Target, the adhesin of Simkania negevensis (possibly a single domain of it): MLSLALQAAPTAPTLSTLHKLTAQEIAWGHAFEKHILYQGEFPGWIRTRSHLAQHIESILNKPSAIKALKNNRIAYWHYETGTIVIRNPSALDGGTVFQPRRGYEYFLNSIK

Starting antibody Fv, with heavy (HC) and light (LC) chains each numbered sequentially: VH: QVQLQESGPGLVKPSETLSLTCTVSGYSSSSFYIDNWIRQPFGKGLEWMGYIFLTGRTNFNPSLKNRVTISRDTSKNQFSLKLSSVTAADTAVYYCARIVSELSFQYWGQGTTVTVSS VL: DIQMTQSPSSLSASVGDRVTITCRASQDISKYLNWYQQKPGKAPKLLIYYASNLYSGVPSRFSGSGSGTDYTFTISSLQPEDIATYFCQQSLSRHLTFGGGTKLEIK

A model of the two together, with the target as the first chain:
């Protein structure tokens, strides 16, 4: 056990690396087209999937609030931009990101 | 625009490894894509086998796990399927297909028939 | 895994008829549901994505609707060239699944 653990000395990704990969999955999924292009959320400074990935990564690294959801999902709230990120490891594109019209009340009361 | 074409042997002996390649040609403006293998036994429905994401991450149908490998050769614009320990139940038409931004299979190869027989 | 139960498995209708095919998911798939047409000897072809959006070049007689677990595909006025097998497919989960298919024949 100890000898095997030393030989396999983990190079496991840091939490910040995991957040970066998650952000890239979500930004290259459905949320960019649905929420940014069609619905006009995140106006002005998010214009590309790369911008969206950077925004998601920053939220995952320093959320304002976190909420565990069913089925191994995690919701992250970002107060400054009114943003919710949902990490869903079972989803094809890793989850979603959006700005709910009801803001923090939606985060508290509507996502499960 | 984007075109997909399957290639590989049409006959594989039981217990051996089925190996297919999909060649991707044409131009796509999309930087998002997920490349998939899907099979269809004669007269039956479609079965998703697995995918390789644009980053190289793979995922496989749980009913086929431990037998399926999917890999990519970006220098040749190709991705490949290996299915190990085949039996007659693996006889099917095999399709390669690409998901783009709409999370739907927008591009399909024409399909290639693989028969597992002695 | 998300099971997709498609019905009917086959149906026969006359040219001009309204045809309806249903697909039920074993859990809420939030409209991540696509419809495909497969003609004999050919690869499937996308018709409808995200439950109700018509794919480019697809005739307007094809439509889709639904939410949650229950989804419907409709051909408003059946044409002879619509002889095919139709499949639903969910894309919510990383473990993609198809419905069993509906073989459509014309009387």
């Amino acid at each position: 056990m100890l000898s095997l653990a030393l030989q396999a000395a983990p190079t496991a990704p840091t939490l910040s690396t995991l957040h970066k990969l998650t952000a890239q999955e979500i930004a290259w999924g459905h949320a960019f087209e649905k929420h940014i292009l069609y619905q006009g959320e995140f106006p002005g400074w998010i214009r590309t999937r790369s911008h969206l990935a950077q925004h998601i990564e920053s939220i995952l690294n320093k959320p304002s609030a976190i909420k565990a959801l069913k089925n191994n999902r995690i919701a992250y709230w970002h107060y400054e931009t009114g943003t919710i990120v949902i990490r869903n490891p079972s989803a094809l594109d890793g989850g979603t990101v959006f700005q709910p019209r009801r803001g923090y009340e939606y985060f508290l009361n509507s996502i499960k | 625009q984007v075109q997909l074409q399957e290639s590989g042997p049409g006959l594989v002996k039981p217990s051996e490894t089925l190996s297919l390649t999909c060649t991707v040609s044409g131009y796509s403006s999309s930087s998002f894509y997920i490349d998939n293998w899907i099979r269809q036994p004669f007269g039956k429905g479609l079965e998703w086998m697995g995918y390789i994401f644009l980053t190289g991450r793979t995922n496989f149908n749980p009913s086929l796990k431990n037998r399926v490998t999917i890999s990519r050769d970006t220098s040749k614009n190709q991705f490949s399927l290996k299915l190990s320990s085949v039996t007659a139940a693996d006889t099917a038409v095999y399709y390669c297909a690409r998901i783009v931004s709409e999370l739907s299979f927008q591009y399909w190869g024409q399909g290639t028939t693989v028969t597992v027989s002695s | 895994d998300i099971q997709m139960t498609q019905s009917p498995s086959s149906l026969s209708a006359s040219v001009g008829d309204r045809v309806t095919i249903t697909c039920r998911a074993s859990q809420d798939i939030s409209k991540y549901l696509n419809w495909y047409q497969q003609k004999p000897g050919k690869a499937p072809k996308l018709l409808i994505y995200y439950a109700s959006n018509l794919y480019s070049g697809v005739p307007s007689r094809f439509s889709g609707s639904g939410s949650g677990t229950d989804y419907t595909f409709t051909i408003s006025s059946l044409q002879p060239e619509d002889i095919a097998t139709y499949f639903c497919q969910q894309s919510l989960s990383r473990h993609l699944t198809f419905g069993g298919g509906t073989k459509l024949e014309i009387k």

Binding was never measured; all structures and effects described here came from structure prediction.

## Mutant 1: LC L92V

Under LC L92V, the predicted affinity of the binder moved downward. The swap put a shorter, β-branched side chain into CDR-L3. Neither this mutant nor the starting design could be placed on the target with confidence, so no contact could account for the drop. The starting design remained the template.

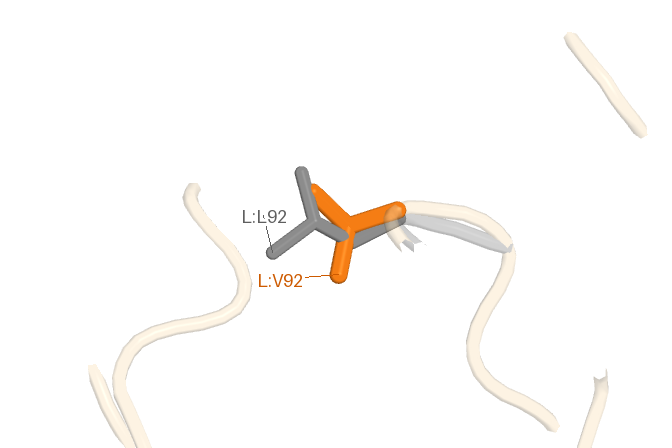
LC L92V, with the old binder laid onto the new pose and no target residue near enough to draw; close-ups show old side chains in gray, new ones in orange and target residues in blue. Each close-up shows one of several predicted models, with close polar atoms joined by dashes; some don't hold up in repeat predictions, and the text doesn't count them.

## Mutant 2: HC F53K, LC R94V

For HC F53K with LC R94V, the model expected binding to rise sharply. A defined pose now emerged. HC Lys53, in CDR-H2, lay against target Glu25, formed a salt bridge with it and hydrogen-bonded to the backbone of target Leu92. LC Val94, in CDR-L3, packed against target Ser90, and their backbones were hydrogen-bonded.

Lysine offered the acidic helix residue a counter-charge that phenylalanine could not, while compact valine may have let CDR-L3 approach the target loop more closely than arginine had. Their separate contributions were unresolved. This mutant became the template.

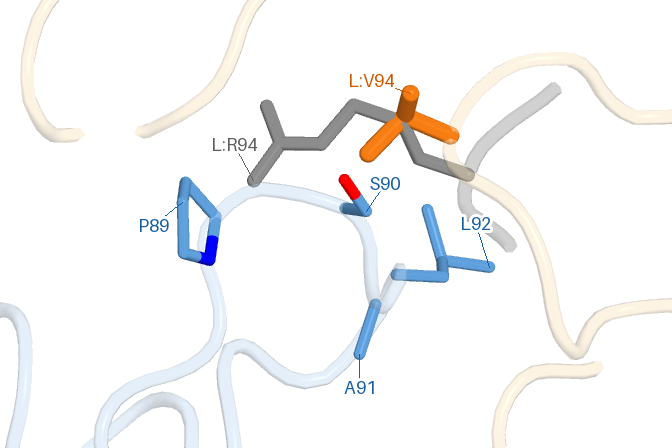
LC R94V beside target Pro89, Ser90, Ala91 and Leu92.

## Mutant 3: HC S101D

According to the prediction, HC S101D made the binder no better or worse at holding the target. HC Ser101, in CDR-H3, had only grazed target Trp28 and Arg49. The aspartate packed against Trp28 and hydrogen-bonded to it, but formed no salt bridge with Arg49. The cost of stripping water from a carboxylate may have offset the new contacts. The swap was not kept.

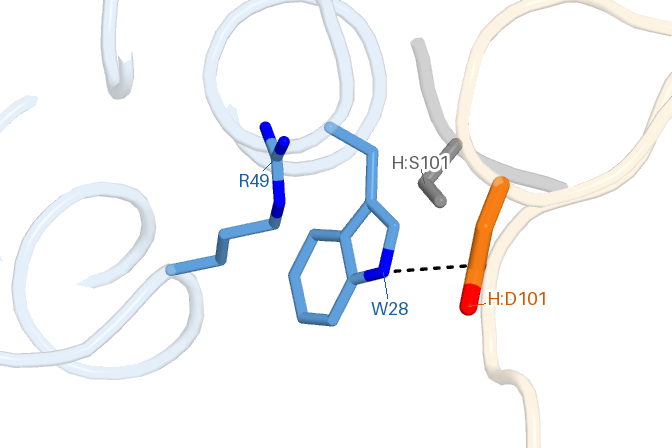
HC S101D with target Trp28 and Arg49.

## Mutant 4: HC S31E/L103S

With HC S31E/L103S in place, predicted binding rose. In CDR-H1, HC Ser31 had made no stable contact, whereas the longer glutamate lay against target Trp28 and hydrogen-bonded to target Ser50. In CDR-H3, HC Leu103 had packed against target Gly29, Leu92 and Asp93; serine kept only Leu92.

Elsewhere, HC Phe32 met target Gln24, LC Tyr32 packed against target Asp93, and LC Tyr49 hydrogen-bonded to target Glu33. HC Ile34 left target Leu92, and HC Lys53 retained only its salt bridge. A smaller residue at HC 103 may have let the chains settle differently, although neither swap was tested alone. Both entered the template.

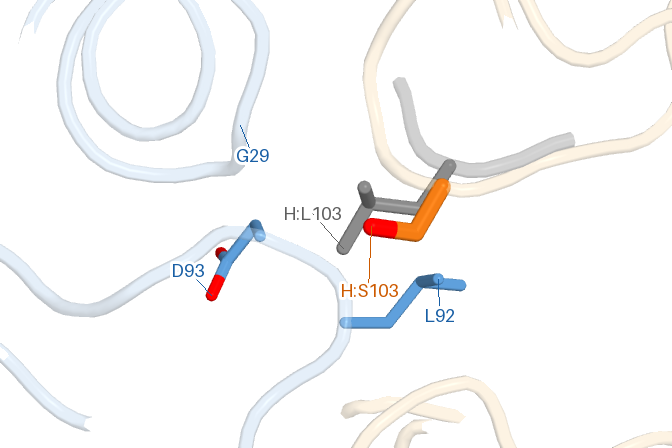
HC L103S with target Gly29, Leu92 and Asp93.

## Mutant 5: HC E31F, LC L92I

Under HC E31F and LC L92I, the computed affinity moved steeply downward. HC Phe31 still packed against target Trp28 but could not hydrogen-bond to target Ser50. LC Ile92 preserved the backbone hydrogen bond that leucine had made with target Leu92. LC Tyr32 lost its packing on target Asp93, and new contacts from HC Ile34, Lys53 and Glu102 did not compensate.

The loss of a polar tip at HC 31 may have mattered. So may β-branching at LC 92, since valine had also fared worse there. The template was unchanged.

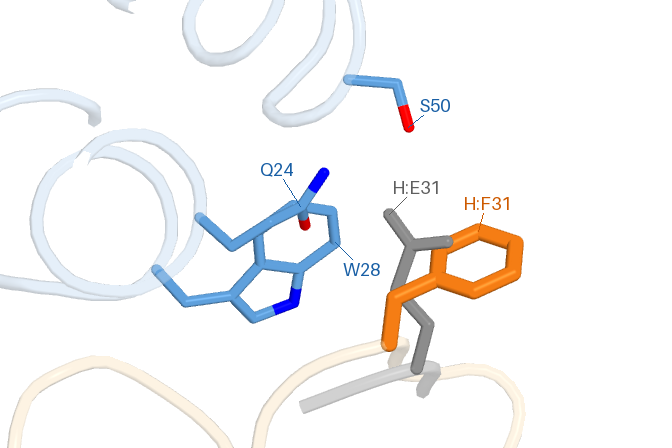
HC E31F with target Gln24, Trp28 and Ser50.

## Mutant 6: HC S30V, LC S93H

For HC S30V with LC S93H, the model expected binding to hold. In CDR-H1, HC Val30 replaced serine's hydrogen bond to target Trp28 with packing. In CDR-L3, LC His93 packed against target Ser90, which serine had scarcely reached. HC Lys53 regained its packing on target Glu25, while LC Tyr32 lost its packing on target Asp93. These exchanges apparently balanced, and neither swap was retained.

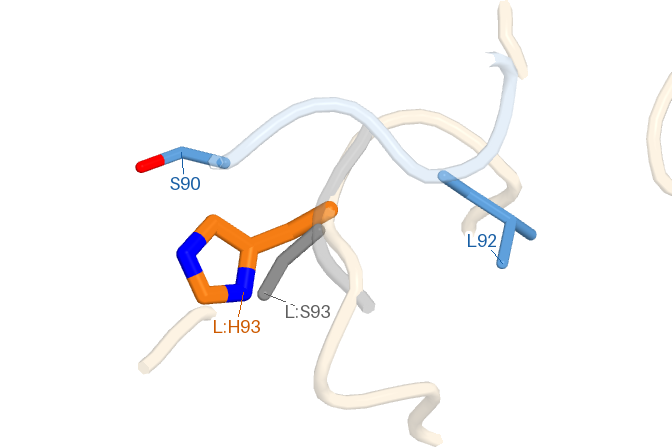
LC S93H with target Ser90 and Leu92.

## Mutant 7: LC Y32K

According to the prediction, LC Y32K made the binder better at holding the target. LC Tyr32, in CDR-L1, had both packed against and hydrogen-bonded to target His30 and Asp93. Lysine kept only the packing on His30, so the contacts alone did not explain the gain. A flexible, positive side chain near Asp93 may have been electrostatically favorable, though this structure showed no salt bridge between them. The mutant became the template.

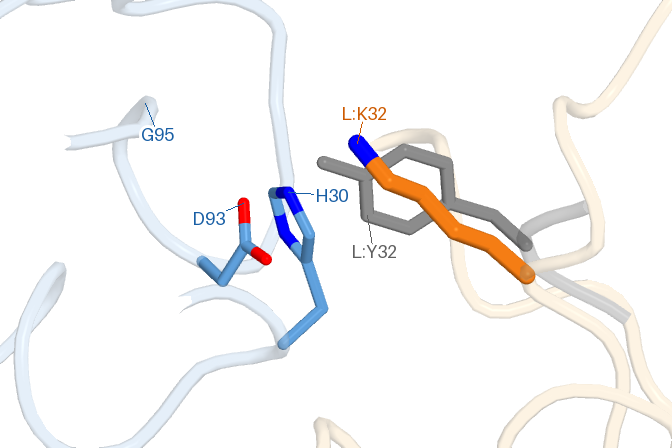
LC Y32K with target His30, Asp93 and Gly95.

## Mutant 8: HC G56P, LC L92F

With HC G56P and LC L92F in place, predicted binding stayed level. Neither glycine nor proline at HC 56, in CDR-H2, engaged the target consistently. LC Phe92 kept the hydrogen bond to target Leu92, a backbone contact that did not directly involve the side chain. A salt bridge appeared between LC Lys32 and target Asp93, without a net benefit. Both swaps were set aside.

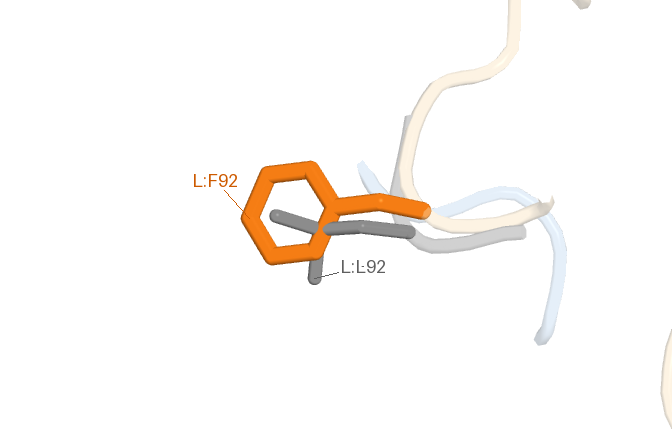
LC L92F, with no target residue near enough to draw.

## Mutant 9: HC T55M, LC H95N

Under HC T55M and LC H95N, the modelled affinity moved upward. In CDR-H2, HC Met55 packed against target Leu21, as threonine had, and its longer, nonpolar side chain may have fitted that helix residue better. Position LC 95, in CDR-L3, had no lasting target contact before or after, so any effect there was probably indirect. The salt bridge from LC Lys32 to target Asp93 formed again, but it had brought no net gain in mutant 8. Neither swap could be credited alone, and both were carried forward.

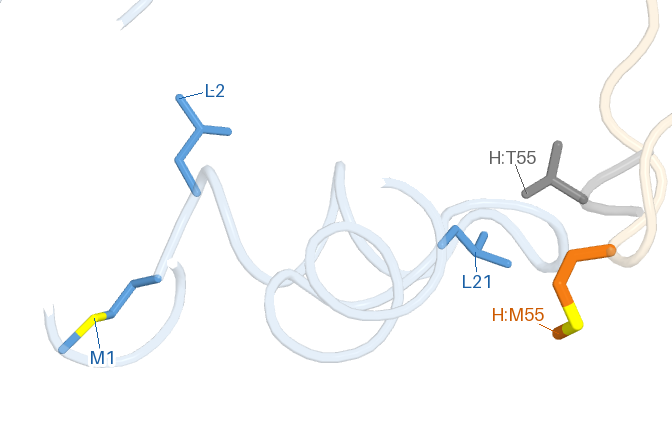
HC T55M with target Met1, Leu2 and Leu21.

## Mutant 10: LC S91R/L92F

For LC S91R/L92F, the model expected binding to fall markedly. LC Ser91 had just brushed target Leu92, and the much larger arginine made only glancing contact with target His30, Leu92 and Asp93. LC Phe92 lost the backbone hydrogen bond to target Leu92. LC Val94 no longer packed against target Ser90, nor HC Glu31 against target Trp28, although HC Ile34 regained target Leu92.

Because LC Phe92 had been tolerated in mutant 8, the likelier cause was arginine pushing CDR-L3 off the target loop, alone or together with the phenylalanine. The template was retained.

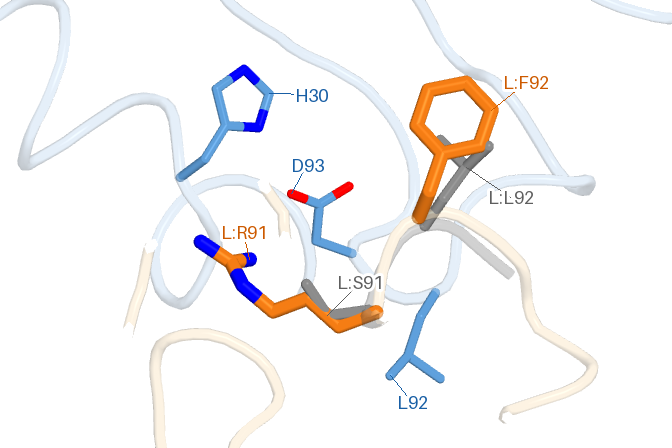
LC S91R/L92F with target His30, Leu92 and Asp93.

## Mutant 11: LC Y49R/V94Y

According to the prediction, LC Y49R/V94Y made the binder much worse at holding the target. The framework residue LC Tyr49 had packed against target Glu33 and hydrogen-bonded to it. Arginine formed a salt bridge with Glu33 but brought its positive charge close to target Arg49. LC Tyr94 made only marginal contact with target Ser90, losing valine's packing and backbone hydrogen bond.

The backbone bond from LC Leu92, the salt bridge from LC Lys32 and the packing of HC Phe32 on target Gln24 also disappeared, while HC Ile34 and Glu102 gained packing. Charge repulsion at LC 49, bulk at LC 94 or both could have been responsible. Neither swap was kept.

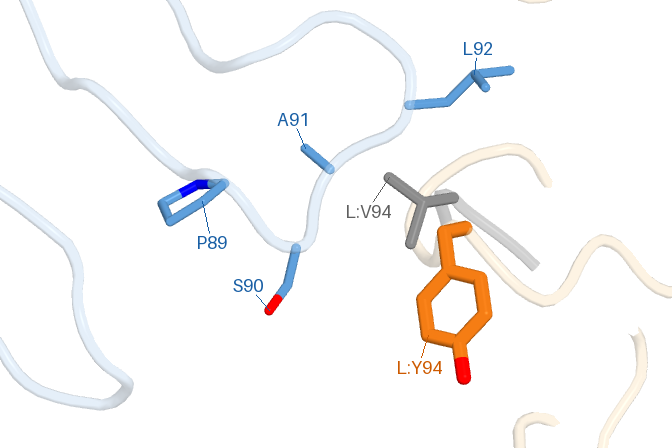
LC V94Y beside target Pro89, Ser90, Ala91 and Leu92.

## Mutant 12: HC S30T/K53F

With HC S30T/K53F in place, predicted binding fell sharply, and the pose became uncertain. In the template, HC Ser30 had only skimmed target Trp28, whereas HC Lys53 had formed the salt bridge with target Glu25. Valine, similar in shape to threonine, had been tolerated at HC 30 in mutant 6. The return to the original, uncharged phenylalanine was therefore the more probable cause, consistent with mutant 2. The template stood.

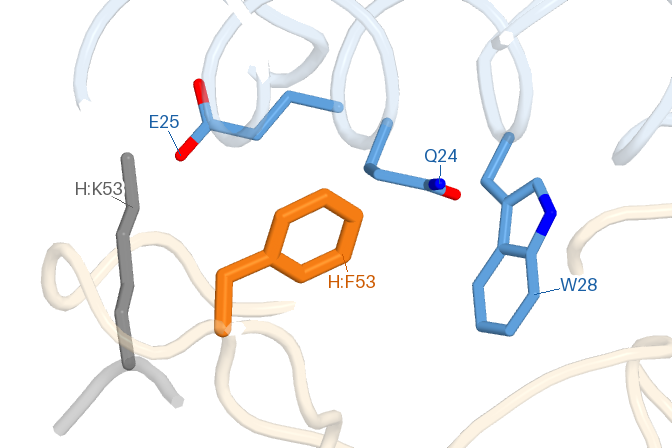
HC K53F with target Gln24, Glu25 and Trp28.

## Mutant 13: LC V94I

Under LC V94I, the predicted affinity did not move appreciably. Like valine, isoleucine packed against target Ser90 and kept the backbone hydrogen bond to it. The site thus appeared to accept either β-branched aliphatic residue, with nothing gained from the extra carbon. Valine stayed in the template.

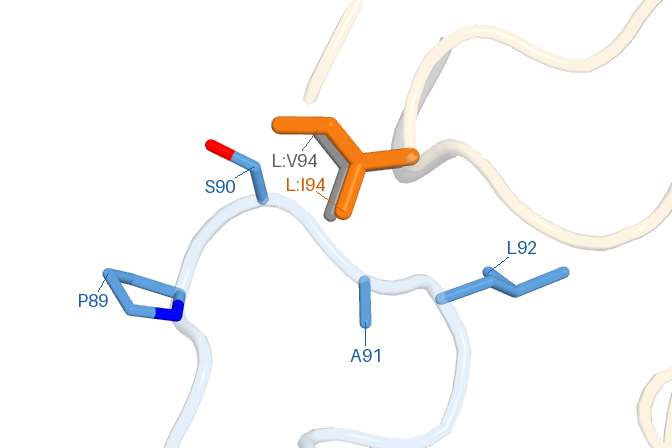
LC V94I beside target Pro89, Ser90, Ala91 and Leu92.

## Mutant 14: HC Y51L/E102D

For HC Y51L/E102D, the model expected binding to fall. In CDR-H2, HC Tyr51 had packed against target Leu92, which the smaller leucine hardly reached. In CDR-H3, HC Asp102 reproduced the glutamate's backbone hydrogen bond to target Trp28, its salt bridge with target Arg49 and its proximity to the like-charged target Glu33.

LC Tyr50 and Asn53 gained packing on target Lys34 and Tyr38, respectively, but HC Glu31 left target Trp28 and LC Lys32 lost its salt bridge. Removal of the aromatic ring was the more evident explanation, though the shorter acid may have shifted the pose. The swaps were not adopted.

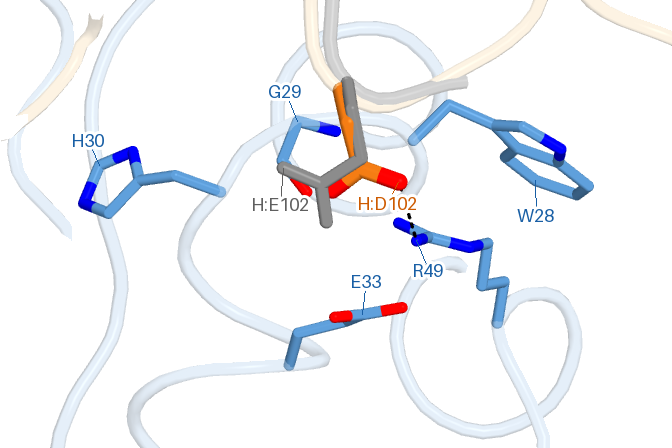
HC E102D with target Trp28, Gly29, His30, Glu33 and Arg49.

## Mutant 15: LC Y49W/S91R

According to the prediction, LC Y49W/S91R left the binder far worse at holding the target, and no reliable pose remained. Tryptophan was bulkier than LC Tyr49 and lacked the hydroxyl suited to bonding with target Glu33. Arginine again replaced the small LC Ser91 near target Leu92. Its recurrence in a large decline, after mutant 10, supported crowding at LC 91, but left the role of tryptophan open. The template was unchanged.

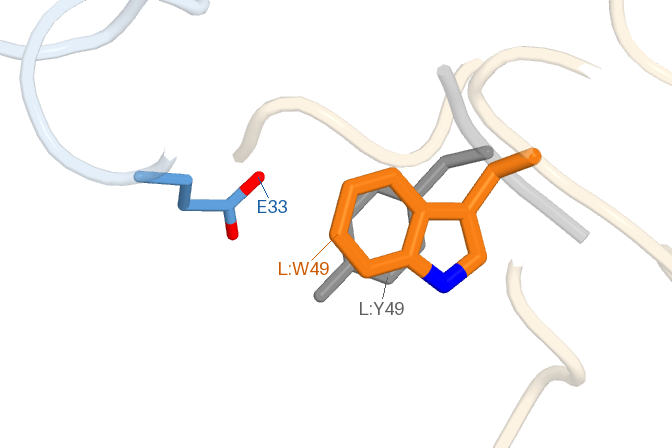
LC Y49W with target Glu33.

## Final design and target preferences

The best design was mutant 9, which carried HC S31E/F53K/T55M/L103S and LC Y32K/R94V/H95N. It had a confidently modelled interface and was predicted to bind far better than the starting design.

Final sequence: VH: QVQLQESGPGLVKPSETLSLTCTVSGYSSSEFYIDNWIRQPFGKGLEWMGYIKLMGRTNFNPSLKNRVTISRDTSKNQFSLKLSSVTAADTAVYYCARIVSESSFQYWGQGTTVTVSS VL: DIQMTQSPSSLSASVGDRVTITCRASQDISKKLNWYQQKPGKAPKLLIYYASNLYSGVPSRFSGSGSGTDYTFTISSLQPEDIATYFCQQSLSVNLTFGGGTKLEIK

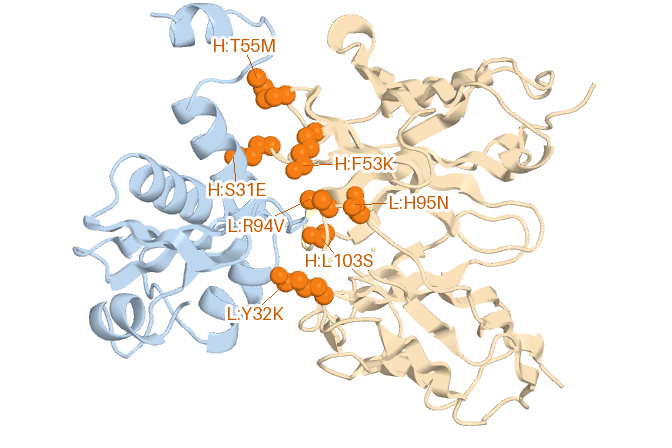
The final complex, with the target in pale blue, the binder in pale orange and side chains that differ from the start as orange spheres.

Along the target's helical face, the predictions favored a positive charge at HC 53 opposite Glu25, aromatic HC Phe32 against Gln24, Glu25 and Trp28, and methionine at HC 55 against Leu21. Glutamate at HC 31 packed on Trp28, although its hydrogen bond to Ser50 did not persist in the final model. An acid at HC 102 paired with target Arg49 while its backbone bonded to Trp28. On the light chain, Tyr49 engaged target Glu33, Tyr50 covered target His30, and lysine at LC 32 reached both His30 and Asp93.

At the target loop from Ser90 to Asp93, the predictions favored close backbone pairing with CDR-L3, supported by a small residue at LC 91, leucine or possibly phenylalanine at LC 92, and valine or isoleucine at LC 94. Target Leu92 was enclosed by aromatic HC Tyr51, small HC Ser103 and aliphatic LC Leu96.

The features to avoid, inferred mostly from paired swaps, were phenylalanine at HC 31 or 53, loss of the ring at HC 51, arginine at LC 91, β-branching at LC 92, large residues at LC 94, and arginine or tryptophan in place of LC Tyr49. Added side-chain contacts often brought no predicted gain, and the favored designs preserved the charge pair with target Glu25 and the backbone bonds to the target loop.